Mutations in a minibinder directed at a mycobacterial STAS domain-containing protein

The starting design is a 63-residue minibinder whose two helices lie mainly against a helix near the C-terminus of its target, a STAS domain-containing protein from Mycobacteriaceae. The binding outcomes reported here are predictions, and the complexes behind them are computed models, not measured structures.

Target: MPAEVRACSRHLATVVSVRGEVTAADVDAVVEQVRRFVLPDTAFVLDLSRLTDVAPEGAALLTVIDDDCAAAGVEWALVSGPAAEALLDEPIRDRLLPLVKSVADALHDFADAMTTRRSLLLPMLKRSA

Starting design: MSLEELLEKFRELQFRKKIVIKAYRQMVKSGKLNPKIFKFFKREMRMVNGRLERVIKEIEAAQ

This is the structural model for those sequences.
Amino acid sequence: MPAEVRACSRHLATVVSVRGEVTAADVDAVVEQVRRFVLPDTAFVLDLSRLTDVAPEGAALLTVIDDDCAAAGVEWALVSGPAAEALLDEPIRDRLLPLVKSVADALHDFADAMTTRRSLLLPMLKRSA
Amino acid sequence: MSLEELLEKFRELQFRKKIVIKAYRQMVKSGKLNPKIFKFFKREMRMVNGRLERVIKEIEAAQ
């Protein structure tokens, strides 16, 4: 089955899932479809748990999204899966990608970060203003 | 966004970065830095540095 990209806007994040097979020929198109959903001021979840197969060139999806999120200041999380695990070898592993077990865990982590930011940083920002 | 608004955002982000670093150092000194808190500060630094880079590019483009 050819790769399919689906996006869903949730309360705390945009959740983008990629399903089916990502081939060397499809990678650039898949990357462009996914990266359009990296939006400022909204956290991002990339869900690869439903991929059935991915060519090694699919690592570009991880590196481009990691770079885009860093450049935009967008918090993100990665839900891996059996096919996507093959991409998480030595060079990609050094990036320390924000892996989570599920979309639900990602959203919980984003909520926790909001609470922590509020307790640790906000008082210091207000006091200095 | 006007150049003046971009410069103000740049200054706000620089200040926010200083606060993140200060809060991190306080957690280290108090012995409260655990893996969860470290992950939070790493993510906060990535976010603020990314937003600074973006604002700098917009300022350069407006000139």
């Amino acid at each position: 089955m050819p790769a399919e990209v689906r996006a869903c806007s949730r309360h705390l994040a945009t959740v983008v899932s990629v399903r089916g097979e990502v081939t060397a020929a499809d990678v650039d198109a898949v990357v462009e479809q996914v990266r359009r959903f990296v939006l400022p001021d909204t956290a991002f979840v990339l869900d690869l748990s439903r991929l059935t197969d991915v060519a090694p060139e699919g690592a570009a999806l991880l590196t481009v999204i990691d770079d885009d999120c860093a450049a935009a200041g967008v918090e993100w999380a990665l839900v891996s899966g059996p096919a996507a695990e093959a991409l998480l070898d030595e060079p990609i592993r050094d990036r320390l990608l924000p892996l989570v077990k599920s979309v639900a865990d990602a959203l919980h982590d984003f909520a926790d970060a909001m609470t922590t930011r509020r307790s640790l940083l906000l008082p210091m920002l207000k006091r200095s203003a | 966004m006007s150049l003046e608004e971009l410069l103000e955002k740049f200054r706000e982000l620089q200040f926010r970065k200083k606060i993140v670093i200060k809060a991190y150092r306080q957690m280290v000194k108090s012995g409260k830095l655990n893996p969860k808190i470290f992950k939070f500060f790493k993510r906060e630094m990535r976010m603020v540095n990314g937003r600074l880079e973006r604002v700098i590019k917009e300022i350069e483009a407006a000139q």

From the binder's first helix, Phe15, Ile19, Val20, Lys22 and Met27 cover a largely apolar stretch of the target formed by Leu120, Leu121, Met124, Leu125 and Ser128. The second helix adds Phe40 and Phe41 to the packing, while its Lys36, Glu44 and Arg46 form salt bridges with target Asp112, Arg117 and Asp66, respectively. All mutations are in the binder, and each mutant is built on and compared with the best design so far.

E44N is predicted to impair binding severely. Glu44 pairs with target Arg117 and lies against Leu121, whereas the mutant has no reliable placement on the target. Asparagine is shorter and uncharged, so the loss of the salt bridge is a likely cause.

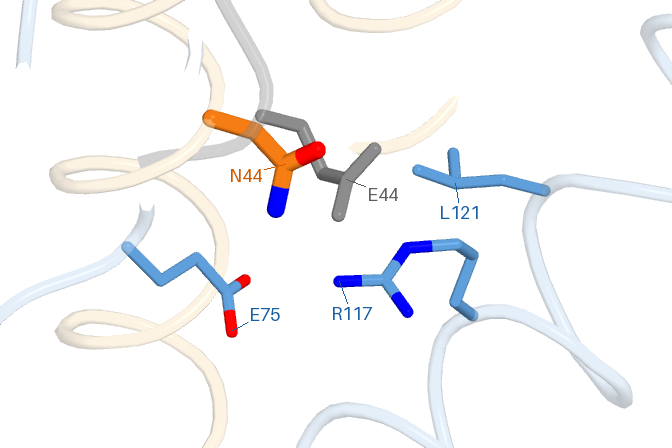
E44N is shown with target Glu75, Arg117 and Leu121, with the old side chain in gray, the new one in orange and target residues in blue. Dashes in these pictures mark polar contacts in a single prediction; the text follows the consensus of the predictions, so the two can differ.

With R16Y, computed binding goes up. Arg16 sits close to the like charge of target Arg117, while Tyr16 rests on Leu121 and Leu125. The mutation probably both relieves repulsion and extends the apolar interface, although binder Met47 loses contact with target Glu75. R16Y is carried forward.

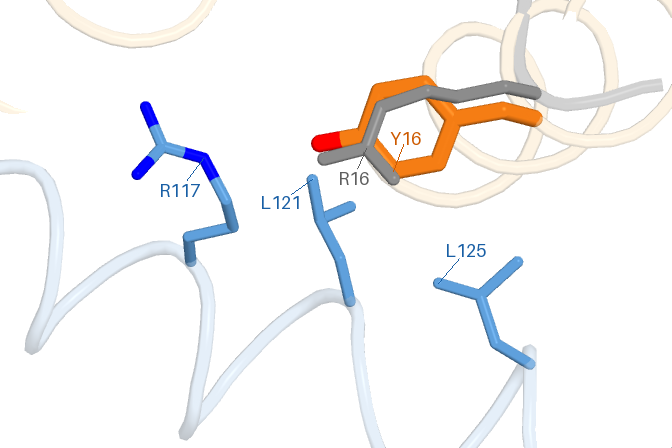
R16Y is shown with target Arg117, Leu121 and Leu125.

Predicted affinity is much lower for I19V/F40M. Ile19 normally contacts target Met124 and Leu125, and Phe40 lies across Ala113, Thr116, Arg117 and Leu121. The mutant yields no dependable complex. A smaller side chain at 19 or a flexible chain in place of the ring at 40 could weaken packing, but this mutant cannot separate them.

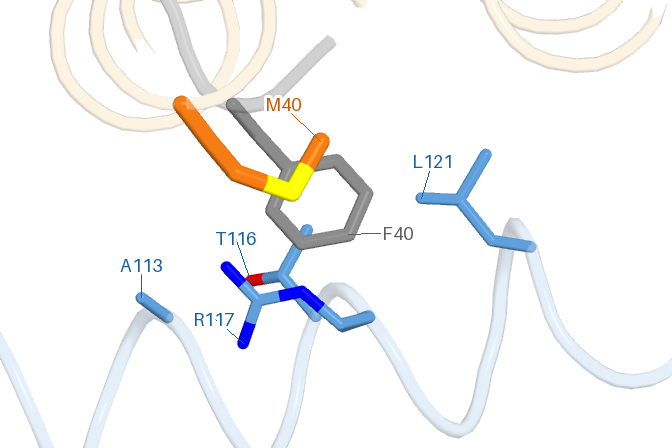
F40M is shown with target Ala113, Thr116, Arg117 and Leu121.

F40D also sends computed binding sharply down, again without a settled binding mode. Aspartate puts a small, charged group where the ring lay. The nearby target Arg117 evidently does not compensate, which suggests that this site calls for apolar surface more than for an opposite charge.

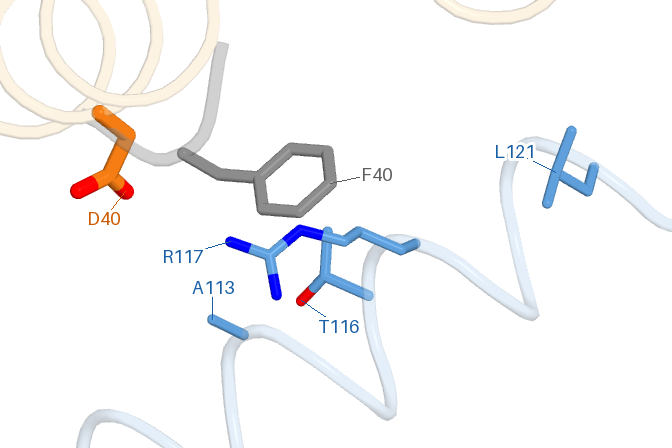
F40D is shown with target Ala113, Thr116, Arg117 and Leu121.

F40Y is predicted to impair binding. Tyr40 keeps the contacts with target Ala113, Thr116 and Arg117 but loses Leu121. Binder Glu44 also leaves Leu121, and Ile37 leaves Leu120. The added hydroxyl may shift the ring and its neighbors, so aromatic character alone seems insufficient here.

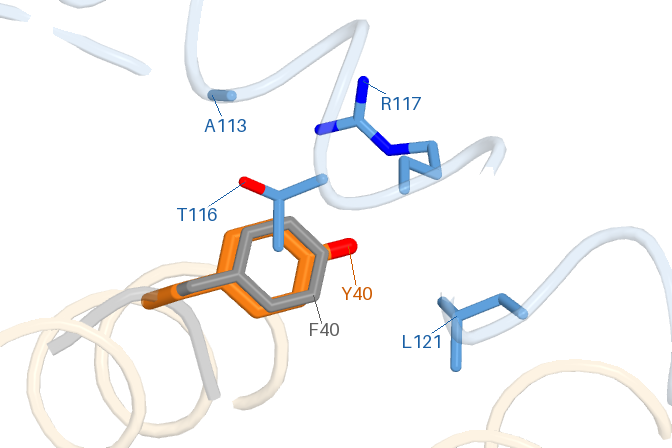
F40Y is shown with target Ala113, Thr116, Arg117 and Leu121.

Predicted affinity is higher with M47R. Met47 contacts target Gly73, and Arg47 keeps this contact while reaching Glu75, at the cost of approaching Arg117. Binder Arg51 gains a salt bridge with target Asp41, and Glu44 is no longer close to the like charge of Glu75. A long, positive side chain plausibly suits this acidic loop. M47R joins R16Y in the best design so far.

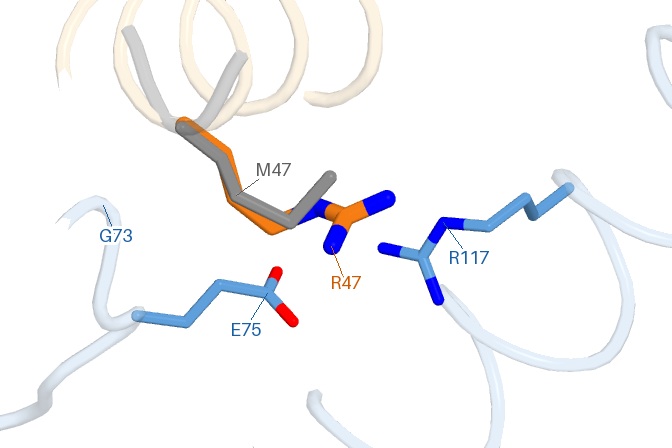
M47R is shown with target Gly73, Glu75 and Arg117.

For F15Q/E44H, computed binding falls steeply, and no trustworthy arrangement of the complex emerges. The mutations remove the ring that lies on target Leu125 and Ser128 and the carboxylate that pairs with Arg117. The result agrees with E44N, although the polar Gln15 may also contribute.

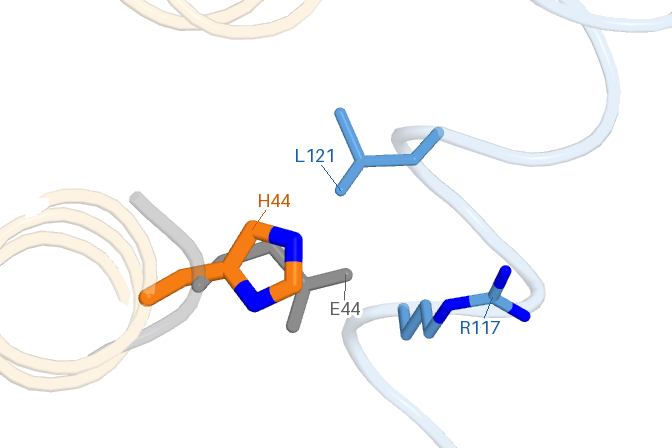
E44H is shown with target Arg117 and Leu121.

F15Y/V20I has lower predicted affinity. Tyr15 contacts target Leu125 and Ser128 just as Phe15 does, but Ile20 only grazes Leu121, against which Val20 packs. Binder Arg51 gains contact with target Gly73. The larger residue at 20 may fit less well, though an effect of the hydroxyl at 15 cannot be excluded.

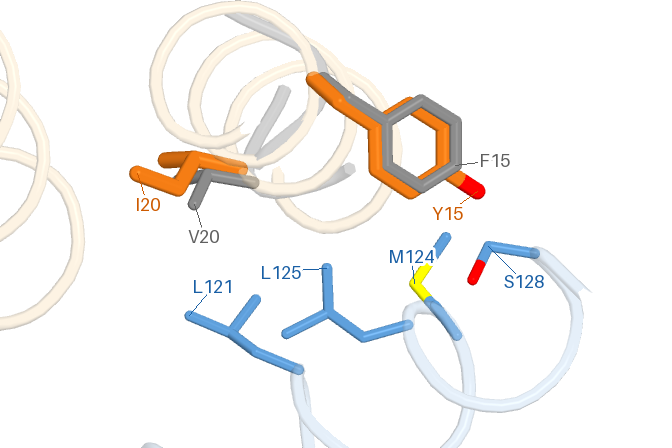
F15Y/V20I is shown with target Leu121, Met124, Leu125 and Ser128.

K39R leaves computed binding about the same. Lys39 has only a marginal contact with target Asp109, and Arg39 has no stable partner, as might be expected of a peripheral position. Binder Arg47 comes to rest against target Arg117, but the mutation is not kept.

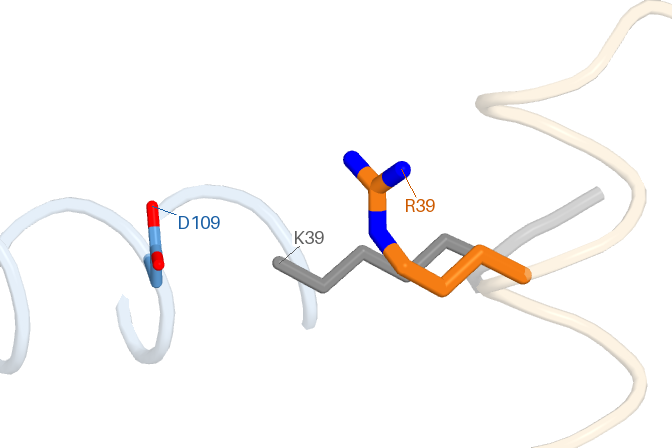
K39R is shown with target Asp109.

I37M/R51Q is predicted to improve binding. Ile37 has no persistent contact at this stage, and Met37 just reaches target Thr116 and Leu120. Gln51 gives up the salt bridge between Arg51 and target Asp41 and lightly touches Ala72 and Gly73. Elsewhere, binder Met27 gains packing on Leu120 and Arg47 on Arg117, while Tyr16 loses Leu125. Better coverage of Leu120 may help, but the contacts do not clearly explain the gain, and neither mutation can be credited alone. Both are carried forward.

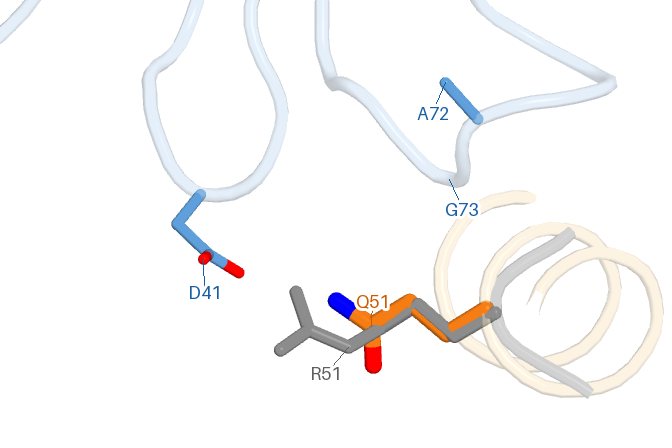
R51Q is shown with target Asp41, Ala72 and Gly73.

On this new background, K39R makes no appreciable difference to predicted affinity. Arg39 now turns the faint contact of Lys39 with target Asp109 into a salt bridge. Ion pairs at the edge of an interface often add little because water competes for both partners, which may apply here. Lys39 stays.

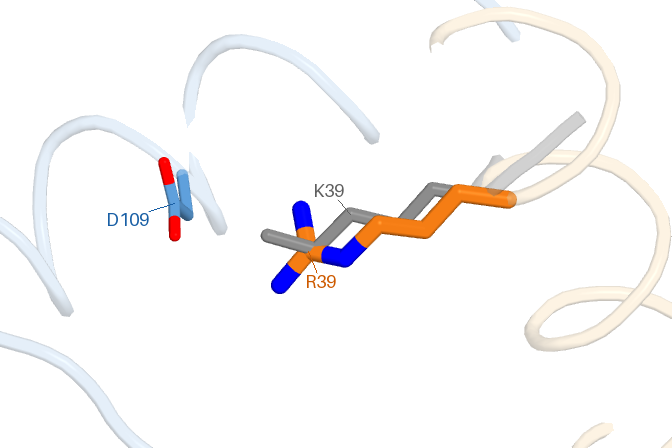
K39R is shown with target Asp109.

Computed binding goes down with R54N. In the best design so far, Arg54 forms a salt bridge with target Asp41 and a hydrogen bond to the backbone of Ala72, whereas Asn54 merely packs against Ala71. Binder Arg46 also loses its backbone hydrogen bond to Asp66 and its contact with Ala70, and Arg47 leaves Glu75. New packing by binder Tyr16, Ala23 and Lys36 does not compensate, suggesting that the reach and charge of Arg54 help hold this end of the interface.

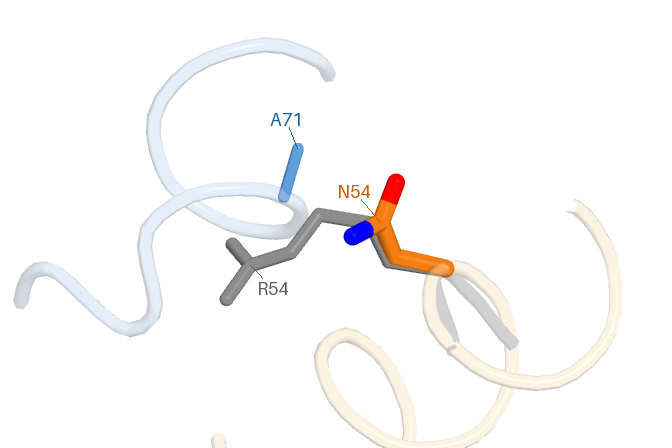
R54N is shown with target Ala71, with the old binder superimposed on the new pose.

Q26E has essentially no effect on predicted binding. Glutamine and glutamate both only brush target Met124, so the added charge probably remains in solvent. Binder Tyr16 regains Leu125, but Gln26 is retained.

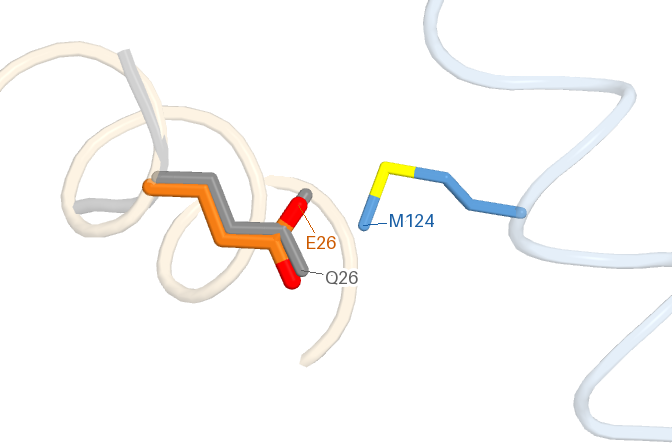
Q26E is shown with target Met124.

Predicted affinity is about unchanged for I19V. Val19 contacts target Met124 and Leu125 as Ile19 does, and binder Tyr16 again reaches Leu125. This tolerance points to F40M as the likelier cause of the loss with I19V/F40M, although the backgrounds differ. I19V is not adopted.

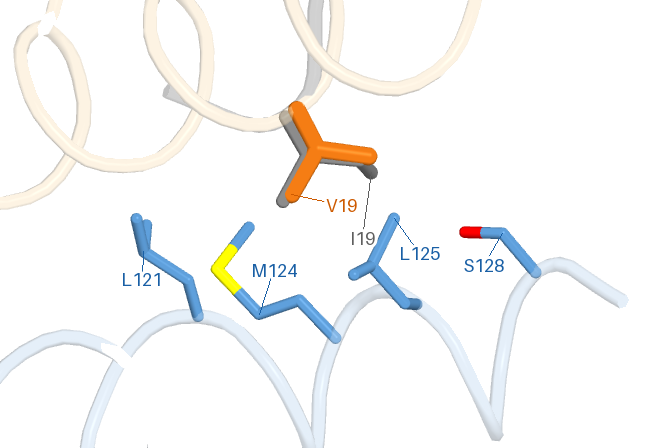
I19V is shown with target Leu121, Met124, Leu125 and Ser128.

K39R/K57E is predicted to impair binding strongly. Arg39 forms a salt bridge with target Asp109, and binder Arg43 and Lys36 gain salt bridges with Asp109 and Asp112, respectively. Binder Tyr16 regains Leu125, but Met27 leaves Leu120, Glu44 leaves Leu121, and Arg46 loses its backbone hydrogen bond to Asp66. Since K39R alone is neutral, the loss implicates K57E or the combination. Neither Lys57 nor Glu57 has a lasting target contact, so the effect is presumably indirect.

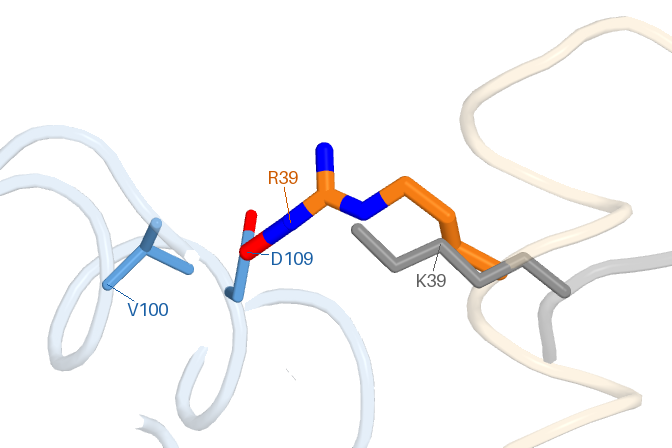
K39R is shown with target Val100 and Asp109.

With K42Y, computed binding holds roughly level. Lys42 has no regular partner, while Tyr42 lies on target Leu96 and binder Arg43 gains contact with Pro98. This extra packing outside the main patch brings no evident benefit, and Lys42 is kept.

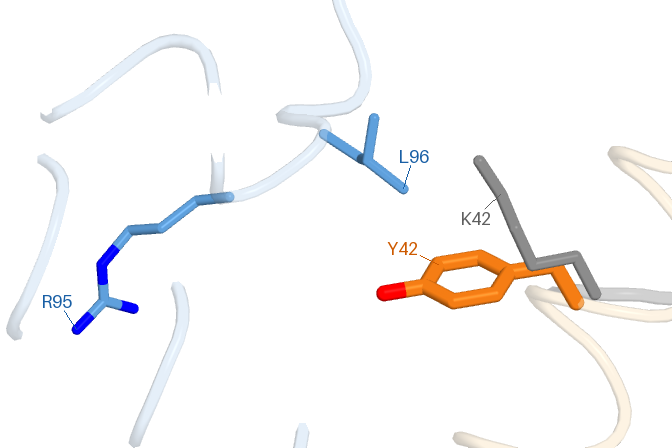
K42Y is shown with target Arg95 and Leu96.

S2T leaves predicted affinity much as it was. Neither serine nor threonine engages the target from this N-terminal loop position, and the mutation is not retained.

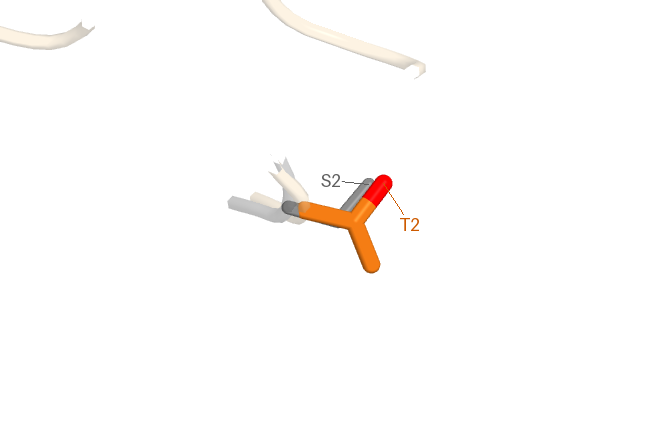
S2T is shown, with no target residue close enough to be drawn.

The best design overall is R16Y/I37M/M47R/R51Q. Its modeled interface is confidently placed, and its predicted affinity is much higher than that of the starting design.

Final design: MSLEELLEKFRELQFYKKIVIKAYRQMVKSGKLNPKMFKFFKREMRRVNGQLERVIKEIEAAQ

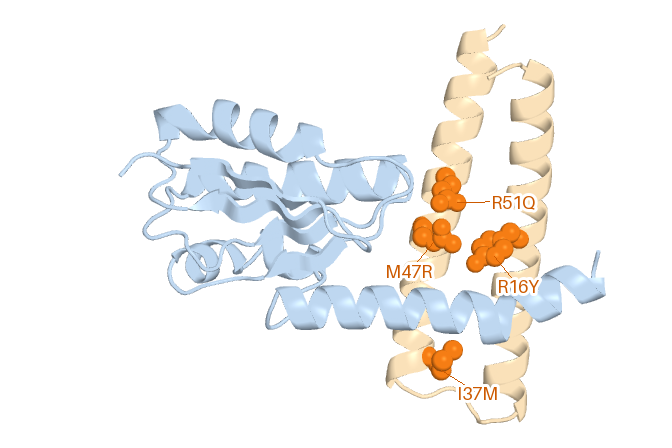
The whole final complex is shown with the target in pale blue, the binder in pale orange and the side chains that differ from the start as orange spheres.

Against this target, the predictions favor apolar coverage of the helix from Ala113 to Ser128. Binder position 40 is best served by phenylalanine, with Phe41 and Met27 covering target Leu120. Along the first helix, the favored design has aromatic rings at 15 and 16, a branched apolar residue at 19, where isoleucine and valine are comparable, and valine at 20, with Lys22 and Ala23 against target Met124.

The predictions also favor charges matched to the surrounding surface: binder Glu44 paired with target Arg117, Arg47 beside Glu75, and Arg54 reaching Asp41 and the Ala72 backbone. Arg46, which is not varied, pairs with target Asp66, and Met37 and Gln51 are supported only as a pair. The models argue against arginine at 16, replacing Phe40 or Glu44, shortening Arg54 to asparagine, and the combinations F15Y/V20I and K39R/K57E. Added peripheral contacts with target Asp109 or Leu96 bring no predicted gain.